The starting design is a 123-residue nanobody that sits against a helical face of its target, the antitoxin subunit of a toxin-antitoxin system from Pseudomonadota. Nothing here is measured: structures and outcomes alike are computed predictions.

Target sequence: MNKDVFQGIVDICQTHAERLHWSMQHLADKQPYTAASLSELTEIELAVFDQFIVRFSKLQDVMGAKLFPAVIELTYEEGELTTFIDKLNRLEKIGALGSVEQWLKLREMRNQFAHDYPDDPEIQSALLNKAFGMAGQLLQCLDHVVCFAAKYQ

Starting nanobody, numbered sequentially along the chain: EVQLLESGGGEVQPGGSLRLSCAASGFTVSSYPMSWYRQAPGKQREWVSTILISGRTYYAESVKGRFTISRDNAKNTLYLQMSSLRAEDTAVYYCATSDGNNYPPVPGTIDYWGQGTLVTVKP

The predicted pose of the binder on its target:
Amino acid sequence: MNKDVFQGIVDICQTHAERLHWSMQHLADKQPYTAASLSELTEIELAVFDQFIVRFSKLQDVMGAKLFPAVIELTYEEGELTTFIDKLNRLEKIGALGSVEQWLKLREMRNQFAHDYPDDPEIQSALLNKAFGMAGQLLQCLDHVVCFAAKYQ
Amino acid sequence: EVQLLESGGGEVQPGGSLRLSCAASGFTVSSYPMSWYRQAPGKQREWVSTILISGRTYYAESVKGRFTISRDNAKNTLYLQMSSLRAEDTAVYYCATSDGNNYPPVPGTIDYWGQGTLVTVKP
């Protein structure tokens, strides 16, 4: 893997992570959200929630689609075209990913934002409260992967 | 037993500089993300800066370009280098961390706070 290509992928992830972290800093004091508190959000607060949702989704997507394959290339002399789950199991085995199960839960959360985002404010608030907790896990996963990859740079 | 002890606060003129220290015991500073927060009199506590285990740093917009978070692993100490200080930077400054189950530290997830060190920037 060319170092500049790998660093470019990391930089994209870090941009999303920085903005996700920013949104978390501004949302943390208002947890837990309820249907009532969601209905009372200002336009600025709604924009912060939108930033949170978008950055969670984009970070999860880029990590799975670009970062994880790039880490495998750093650690392998020859590539094996394998299933997505085989790649995750490989990353866990070499210590780049702490838990395949945790990653799959993060992916499920991302999919809920894309496909199953509810109209019911009570369901929306429960989803956002869960996602806020999982955003920390996503940032921790990224930081761990970046620390691991630094050994191969 | 985790303990965090801030020092380095004091009075400075506008435009001056200070370096805050947070001496840690009971854990290794490089093993956990760490943050600085501040609280001005009569105001809510606000986030200032965070350093991740990787060494990646984040800053609040109000301090970006003026403050630098760092750590010295040999001394087990977190630092906040403050420059171009302004009257609105007057506050008690706290270092903070969580036990690693909550990442990065944000208000609802912080397990350990220091006692704080006062920074006064004269008008």
């Amino acid at each position: 893997m060319n170092k500049d290509v790998f660093q470019g992928i990391v930089d994209i992830c870090q941009t999303h992570a920085e903005r996700l972290h920013w949104s978390m800093q501004h949302l943390a004091d208002k947890q837990p959200y309820t249907a009532a508190s969601l209905s009372e959000l200002t336009e600025i607060e709604l924009a912060v929630f939108d930033q949170f949702i978008v950055r969670f989704s984009k970070l999860q997507d880029v990590m799975g689609a670009k970062l994880f394959p790039a880490v495998i290339e750093l650690t392998y002399e020859e590539g094996e075209l394998t299933t997505f789950i085989d790649k995750l199991n490989r990353l866990e085995k070499i210590g780049a990913l702490g838990s395949v199960e945790q990653w799959l839960k993060l992916r499920e959360m991302r999919n809920q934002f894309a496909h199953d985002y509810p109209d019911d404010p009570e369901i929306q608030s429960a989803l956002l409260n869960k996602a806020f907790g999982m955003a920390g896990q996503l940032l921790q996963c990224l930081d761990h992967v970046v620390c691991f990859a630094a050994k191969y740079q | 037993e985790v303990q965090l002890l801030e020092s380095g606060g004091g009075e400075v003129q506008p435009g001056g500089s200070l370096r805050l220290s947070c001496a840690a015991s009971g854990f290794t500073v490089s093993s956990y993300p760490m943050s600085w927060y501040r609280q001005a009199p009569g105001k809510q506590r606000e986030w200032v800066s965070t350093i991740l285990i990787s060494g990646r740093t984040y800053y609040a917009e109000s301090v970006k370009g003026r403050f630098t978070i760092s750590r010295d692993n040999a001394k087990n100490t977190l630092y906040l280098q403050m420059s171009s200080l302004r009257a609105e930077d007057t506050a008690v400054y706290y270092c903070a961390t969580s036990d690693g189950n909550n990442y990065p530290p944000v208000p609802g997830t912080i397990d350990y706070w220091g006692q704080g060190t006062l920074v006064t920037v004269k008008p």

The nanobody's CDR2 loop gathers around target D143 and reaches across to Q14, E18 and H21. Its CDR3 loop runs from target L139 and Q140 over to Q25 and A28, with framework residues lending support alongside. Each variant is made from the baseline, the best design so far, and compared with it.

The first variant combines L52F in CDR2 with Y103H in CDR3. L52 rests against target D143, while Y103 lies along target L139 and Q140 and hydrogen-bonds to D143. The pair appears detrimental to predicted binding and is dropped. F52 extends to target H21 and L139, but H103 only grazes G133 and Q140. Losing the tyrosine's contacts may outweigh the phenylalanine's added reach, though the two effects are not separated here.

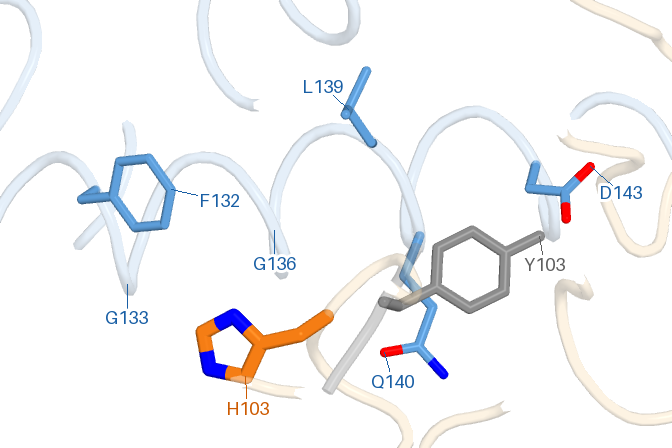
Y103H near target L139, Q140 and D143, with the old side chain in gray, the new one in orange and target residues in blue. These views use one predicted model apiece and draw its polar contacts as dashes; the description keeps to bonds found in a majority of the models.

Y58R replaces a CDR2 ring lying against target E18 and H21, and the accompanying P107H replaces a CDR3 proline touching target A28 and D29. This variant shows greatly reduced predicted binding, so the baseline stands. The nanobody cannot be placed reliably, leaving no new contacts to explain the loss.

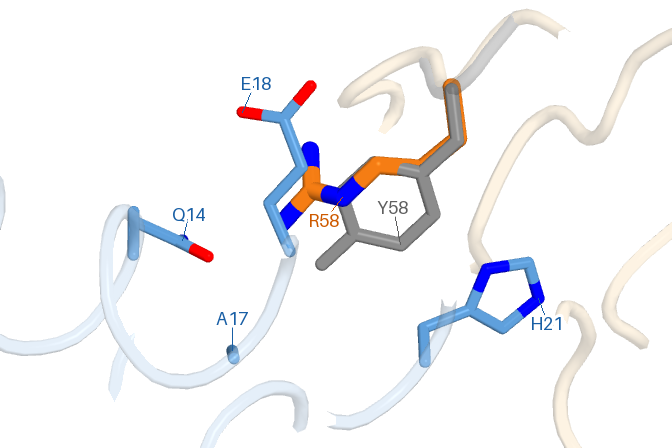
Y58R near target Q14, E18 and H21, with the variant laid onto the earlier design's pose.

P105L and G108N both alter CDR3. P105 makes a backbone hydrogen bond to target Q25, and G108 just brushes target A28. Relative to the baseline, the pair makes the modelled interaction stronger, and both mutations are carried forward.

L105 now nestles against target M24 and Q25, while N108 has no lasting partner. The nanobody also shifts: Y103 moves its hydrogen bond from target D143 to H21, and P33 and the N101 backbone engage target Q140. The framework gives up its links from Y37 to target Q25 and from K64 to target E18. Hydrophobic contact between leucine and methionine is a plausible source of the gain, but replacing either proline or glycine can reshape a loop, so the credit belongs to the pair.

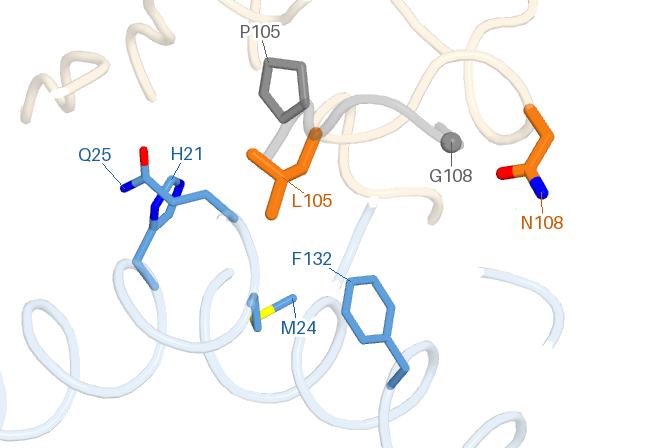
P105L and G108N beside target H21, M24, Q25 and F132.

R56S shortens a CDR2 arginine that lies against target Q14 and E18, forming a hydrogen bond with the first and a salt bridge with the second. The thing to know about R56S is that it sharply weakens the predicted interaction, so arginine stays. Serine scarcely reaches Q14, and binder V106 loses touch with target A28. The position probably needs length and positive charge to engage the glutamate.

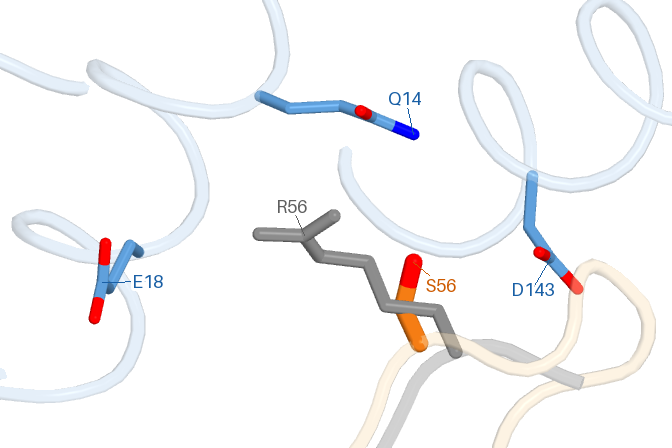
R56S with target Q14, E18 and D143.

Y103T removes the ring that now hydrogen-bonds to target H21 and covers G136, L139 and Q140. It appears highly detrimental to predicted binding and is discarded. Threonine retains only Q140, and binder N101 loses its backbone bond to that residue while meeting target Q102. A short, branched side chain seems unable to span the two helices as tyrosine does.

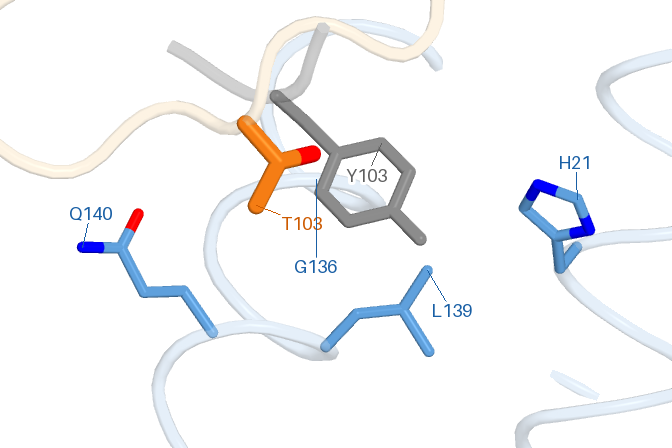
Y103T among target H21, G136, L139 and Q140.

P33V in CDR1 comes with S54T and Y58R in CDR2. P33 touches target Q140, S54 bonds to target D143 through both backbone and hydroxyl, and Y58 leans on target E18 and H21. The variant shows much poorer computed binding and is set aside. No dependable binding arrangement emerges. Both variants containing Y58R behave this way, which casts suspicion on that mutation without isolating it.

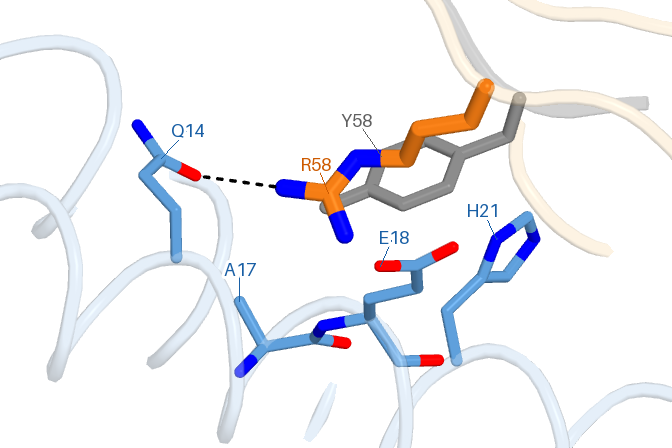
Y58R beside target Q14, A17, E18 and H21.

Y103H is now made alone, putting a smaller polar ring in place of the tyrosine between target H21 and L139. Relative to the baseline, it makes the predicted interaction far weaker, and tyrosine is retained. The complex is too uncertain for its contacts to be read. Aromatic character alone is apparently insufficient, and tyrosine's larger surface and outlying hydroxyl may both matter.

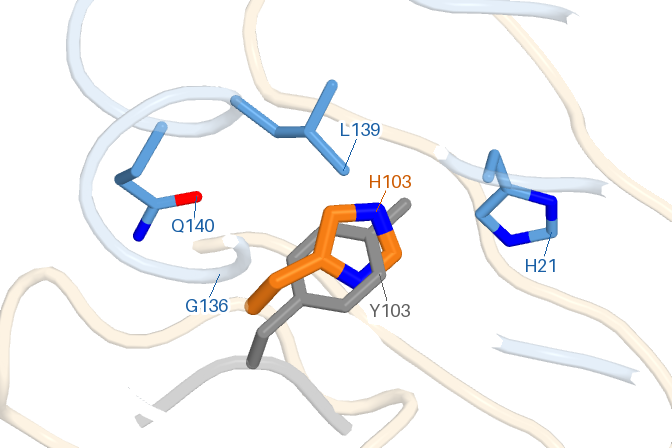
Y103H with target H21, G136, L139 and Q140.

S54G removes the hydroxyl bonded to target D143, while N102D puts a negative charge on a CDR3 residue at the fringe of target Q140. The thing to know about this pair is that it weakens the modelled interaction, so neither is kept. D102 remains peripheral. G54 preserves its backbone bond to D143, and the backbones of binder G55 and R56 join in. These additions seem not to repay the cost, whether that comes from the missing hydroxyl, a looser loop or the new charge.

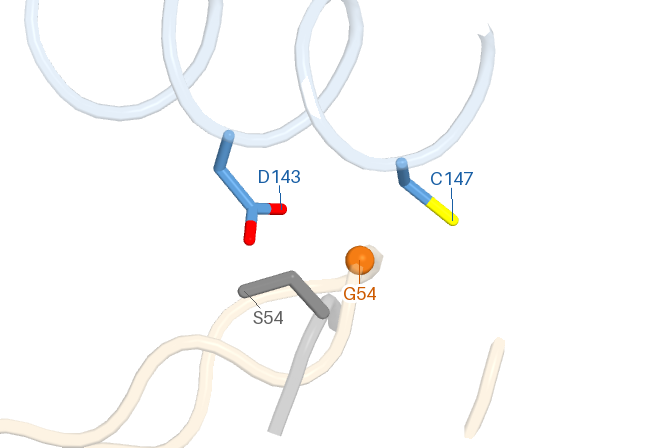
S54G next to target D143 and C147.

N101D and L105G change a CDR3 asparagine whose backbone bonds to target Q140 and the leucine resting on target M24 and Q25. Together they appear detrimental to predicted binding, and the baseline holds. D101 keeps the backbone bond, while G105 trades side-chain packing for a backbone bond to Q25. Uncovering the methionine could be costly, but the added charge could equally be responsible.

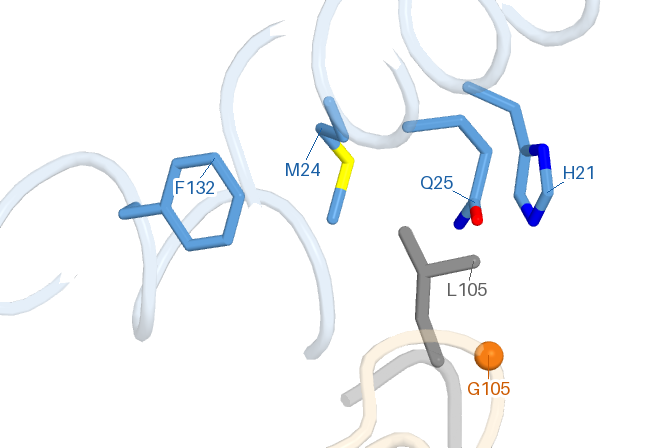
L105G near target H21, M24 and Q25.

S54T, R56Y and L105I alter the serine bonded to target D143, the arginine paired with target E18 and the leucine against target M24. The variant shows greatly reduced predicted binding and is not adopted. T54 keeps the D143 bonds and adds target V146 and C147, and I105 meets target H21 and M24. Y56 merely rests against target Q14. The lost salt bridge is a likely contributor, given R56S, although the other mutations may share the blame.

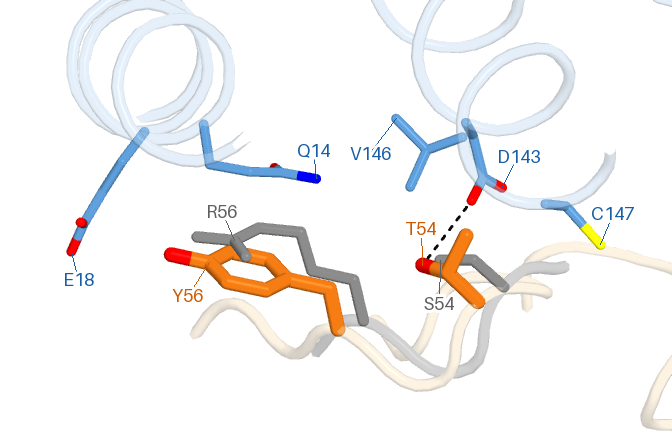
S54T and R56Y with target Q14, E18, D143, V146 and C147.

T109Q lengthens a CDR3 residue that has no consistent contact with the target. Relative to the baseline, it makes the computed interaction stronger, and it is carried forward. Q109 just reaches target G133, while binder P33 and N101 lose their contacts with target Q140. Glutamine's longer polar arm may suit this edge of the site, but the contacts do not really explain the gain.

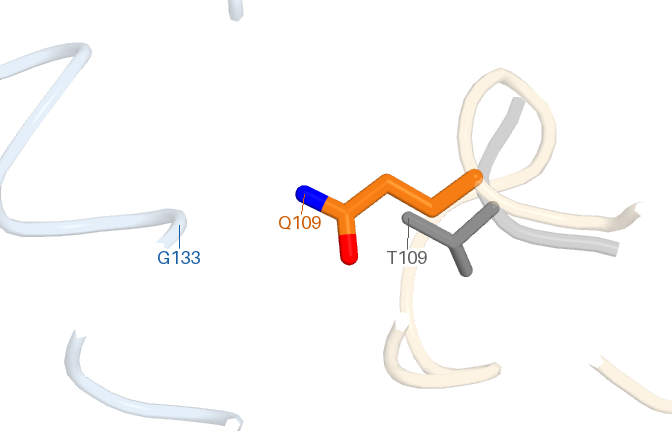
T109Q near target G133.

R56F puts a nonpolar ring in place of the arginine bonded to target Q14 and E18. The thing to know about R56F is that it weakens the predicted interaction, so arginine again stays. F56 lies against Q14 but makes neither the hydrogen bond nor the salt bridge, and binder Y103 loses its hold on target H21. Bulk seems a poor substitute for arginine's charged tip.

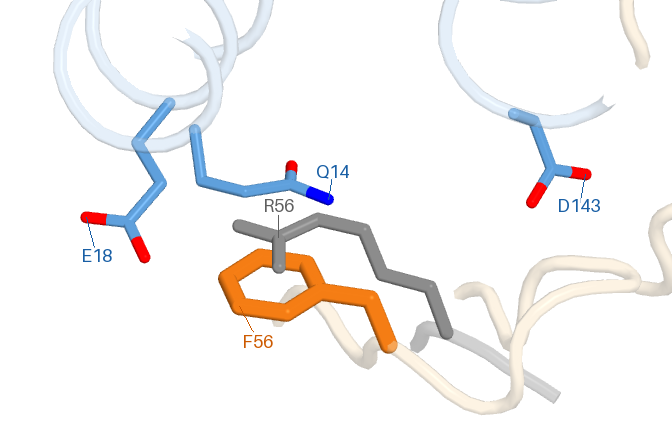
R56F beside target Q14, E18 and D143.

V106I slightly enlarges a CDR3 side chain lying between target A28 and F132. It appears essentially inconsequential for predicted binding, and valine remains in the baseline. Isoleucine keeps F132 and gives up A28, suggesting that either branched hydrophobic residue serves against the aromatic ring.

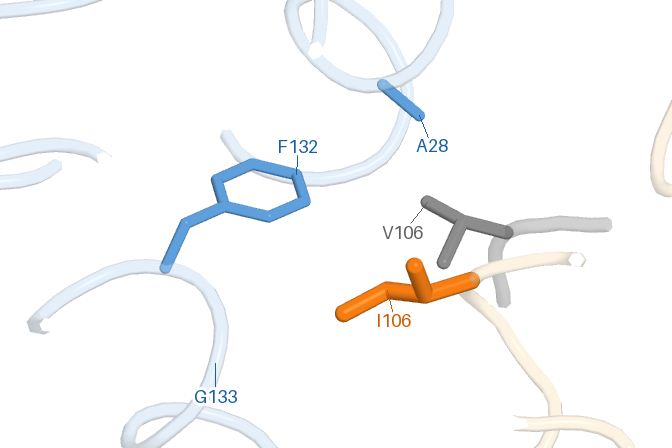
V106I with target A28, F132 and G133.

N101D, made alone, turns an amide that now rests against target Q137 into a carboxylate. The variant shows much weaker modelled binding and is rejected. D101 still touches Q137, so the contacts offer no explanation. Because the two side chains are similar in shape, the negative charge or the loss of a hydrogen-bond donor is the likely cause. The earlier loss with N101D and L105G therefore cannot simply be assigned to glycine.

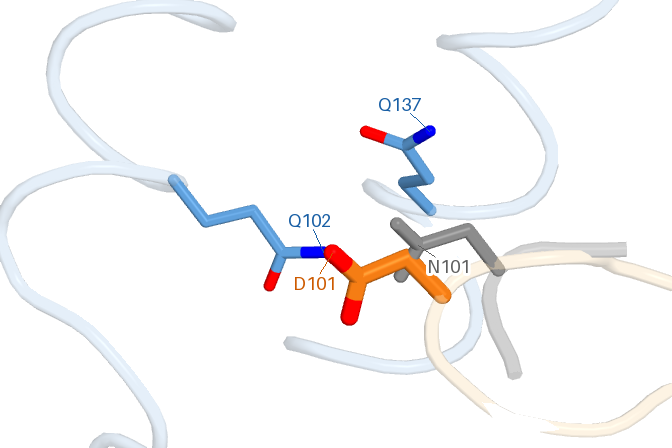
N101D near target Q102 and Q137.

I53L in CDR2 is combined with D99S and N102G in CDR3. I53 and N102 bond through their backbones to target D143 and Q140 respectively, while D99 has no regular partner on the target. Relative to the baseline, the trio makes the predicted interaction stronger, and all three are kept.

Both backbone bonds survive, and S99 likewise lacks a partner. Elsewhere, binder P33 and the N101 backbone regain target Q140, and Q109 hydrogen-bonds to the backbone of target G133. Shedding a charge and gaining a flexible glycine may help CDR3 settle, although no single mutation can be credited.

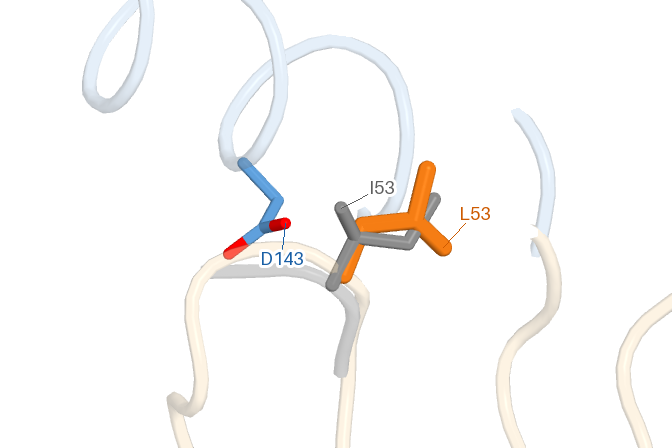
I53L next to target D143.

The best design overall carries I53L, D99S, N102G, P105L, G108N and T109Q. Its interface is modelled with confidence, and it is predicted to bind far better than the starting nanobody.

Final sequence: EVQLLESGGGEVQPGGSLRLSCAASGFTVSSYPMSWYRQAPGKQREWVSTILLSGRTYYAESVKGRFTISRDNAKNTLYLQMSSLRAEDTAVYYCATSSGNGYPLVPNQIDYWGQGTLVTVKP

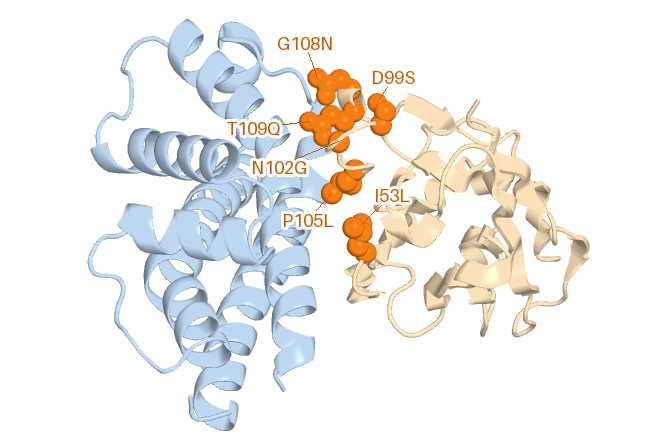
The whole final complex, with the target in pale blue, the nanobody in pale orange and the side chains that differ from the start as orange spheres.

Against this target, the predictions favor a CDR2 that holds target D143 through the backbone at positions 53 and 54 and a serine hydroxyl at 54. They favor arginine at 56 for target Q14 and E18 and, less certainly, tyrosine at 58 against E18 and H21. In CDR3 they favor tyrosine at 103 to span target H21 and L139, a neutral asparagine at 101, and backbone bonds from 101 and 102 to target Q140. Glutamine at 109 reaches toward target G133, and either valine or isoleucine at 106 suits target F132. Leucine at 105 against target M24 is supported only in combination, as are the changes kept at 53, 99, 102 and 108.

The changes to avoid in the binder, according to the predictions, are a small or aromatic residue at 56, a smaller side chain at 103, aspartate at 101 and probably arginine at 58.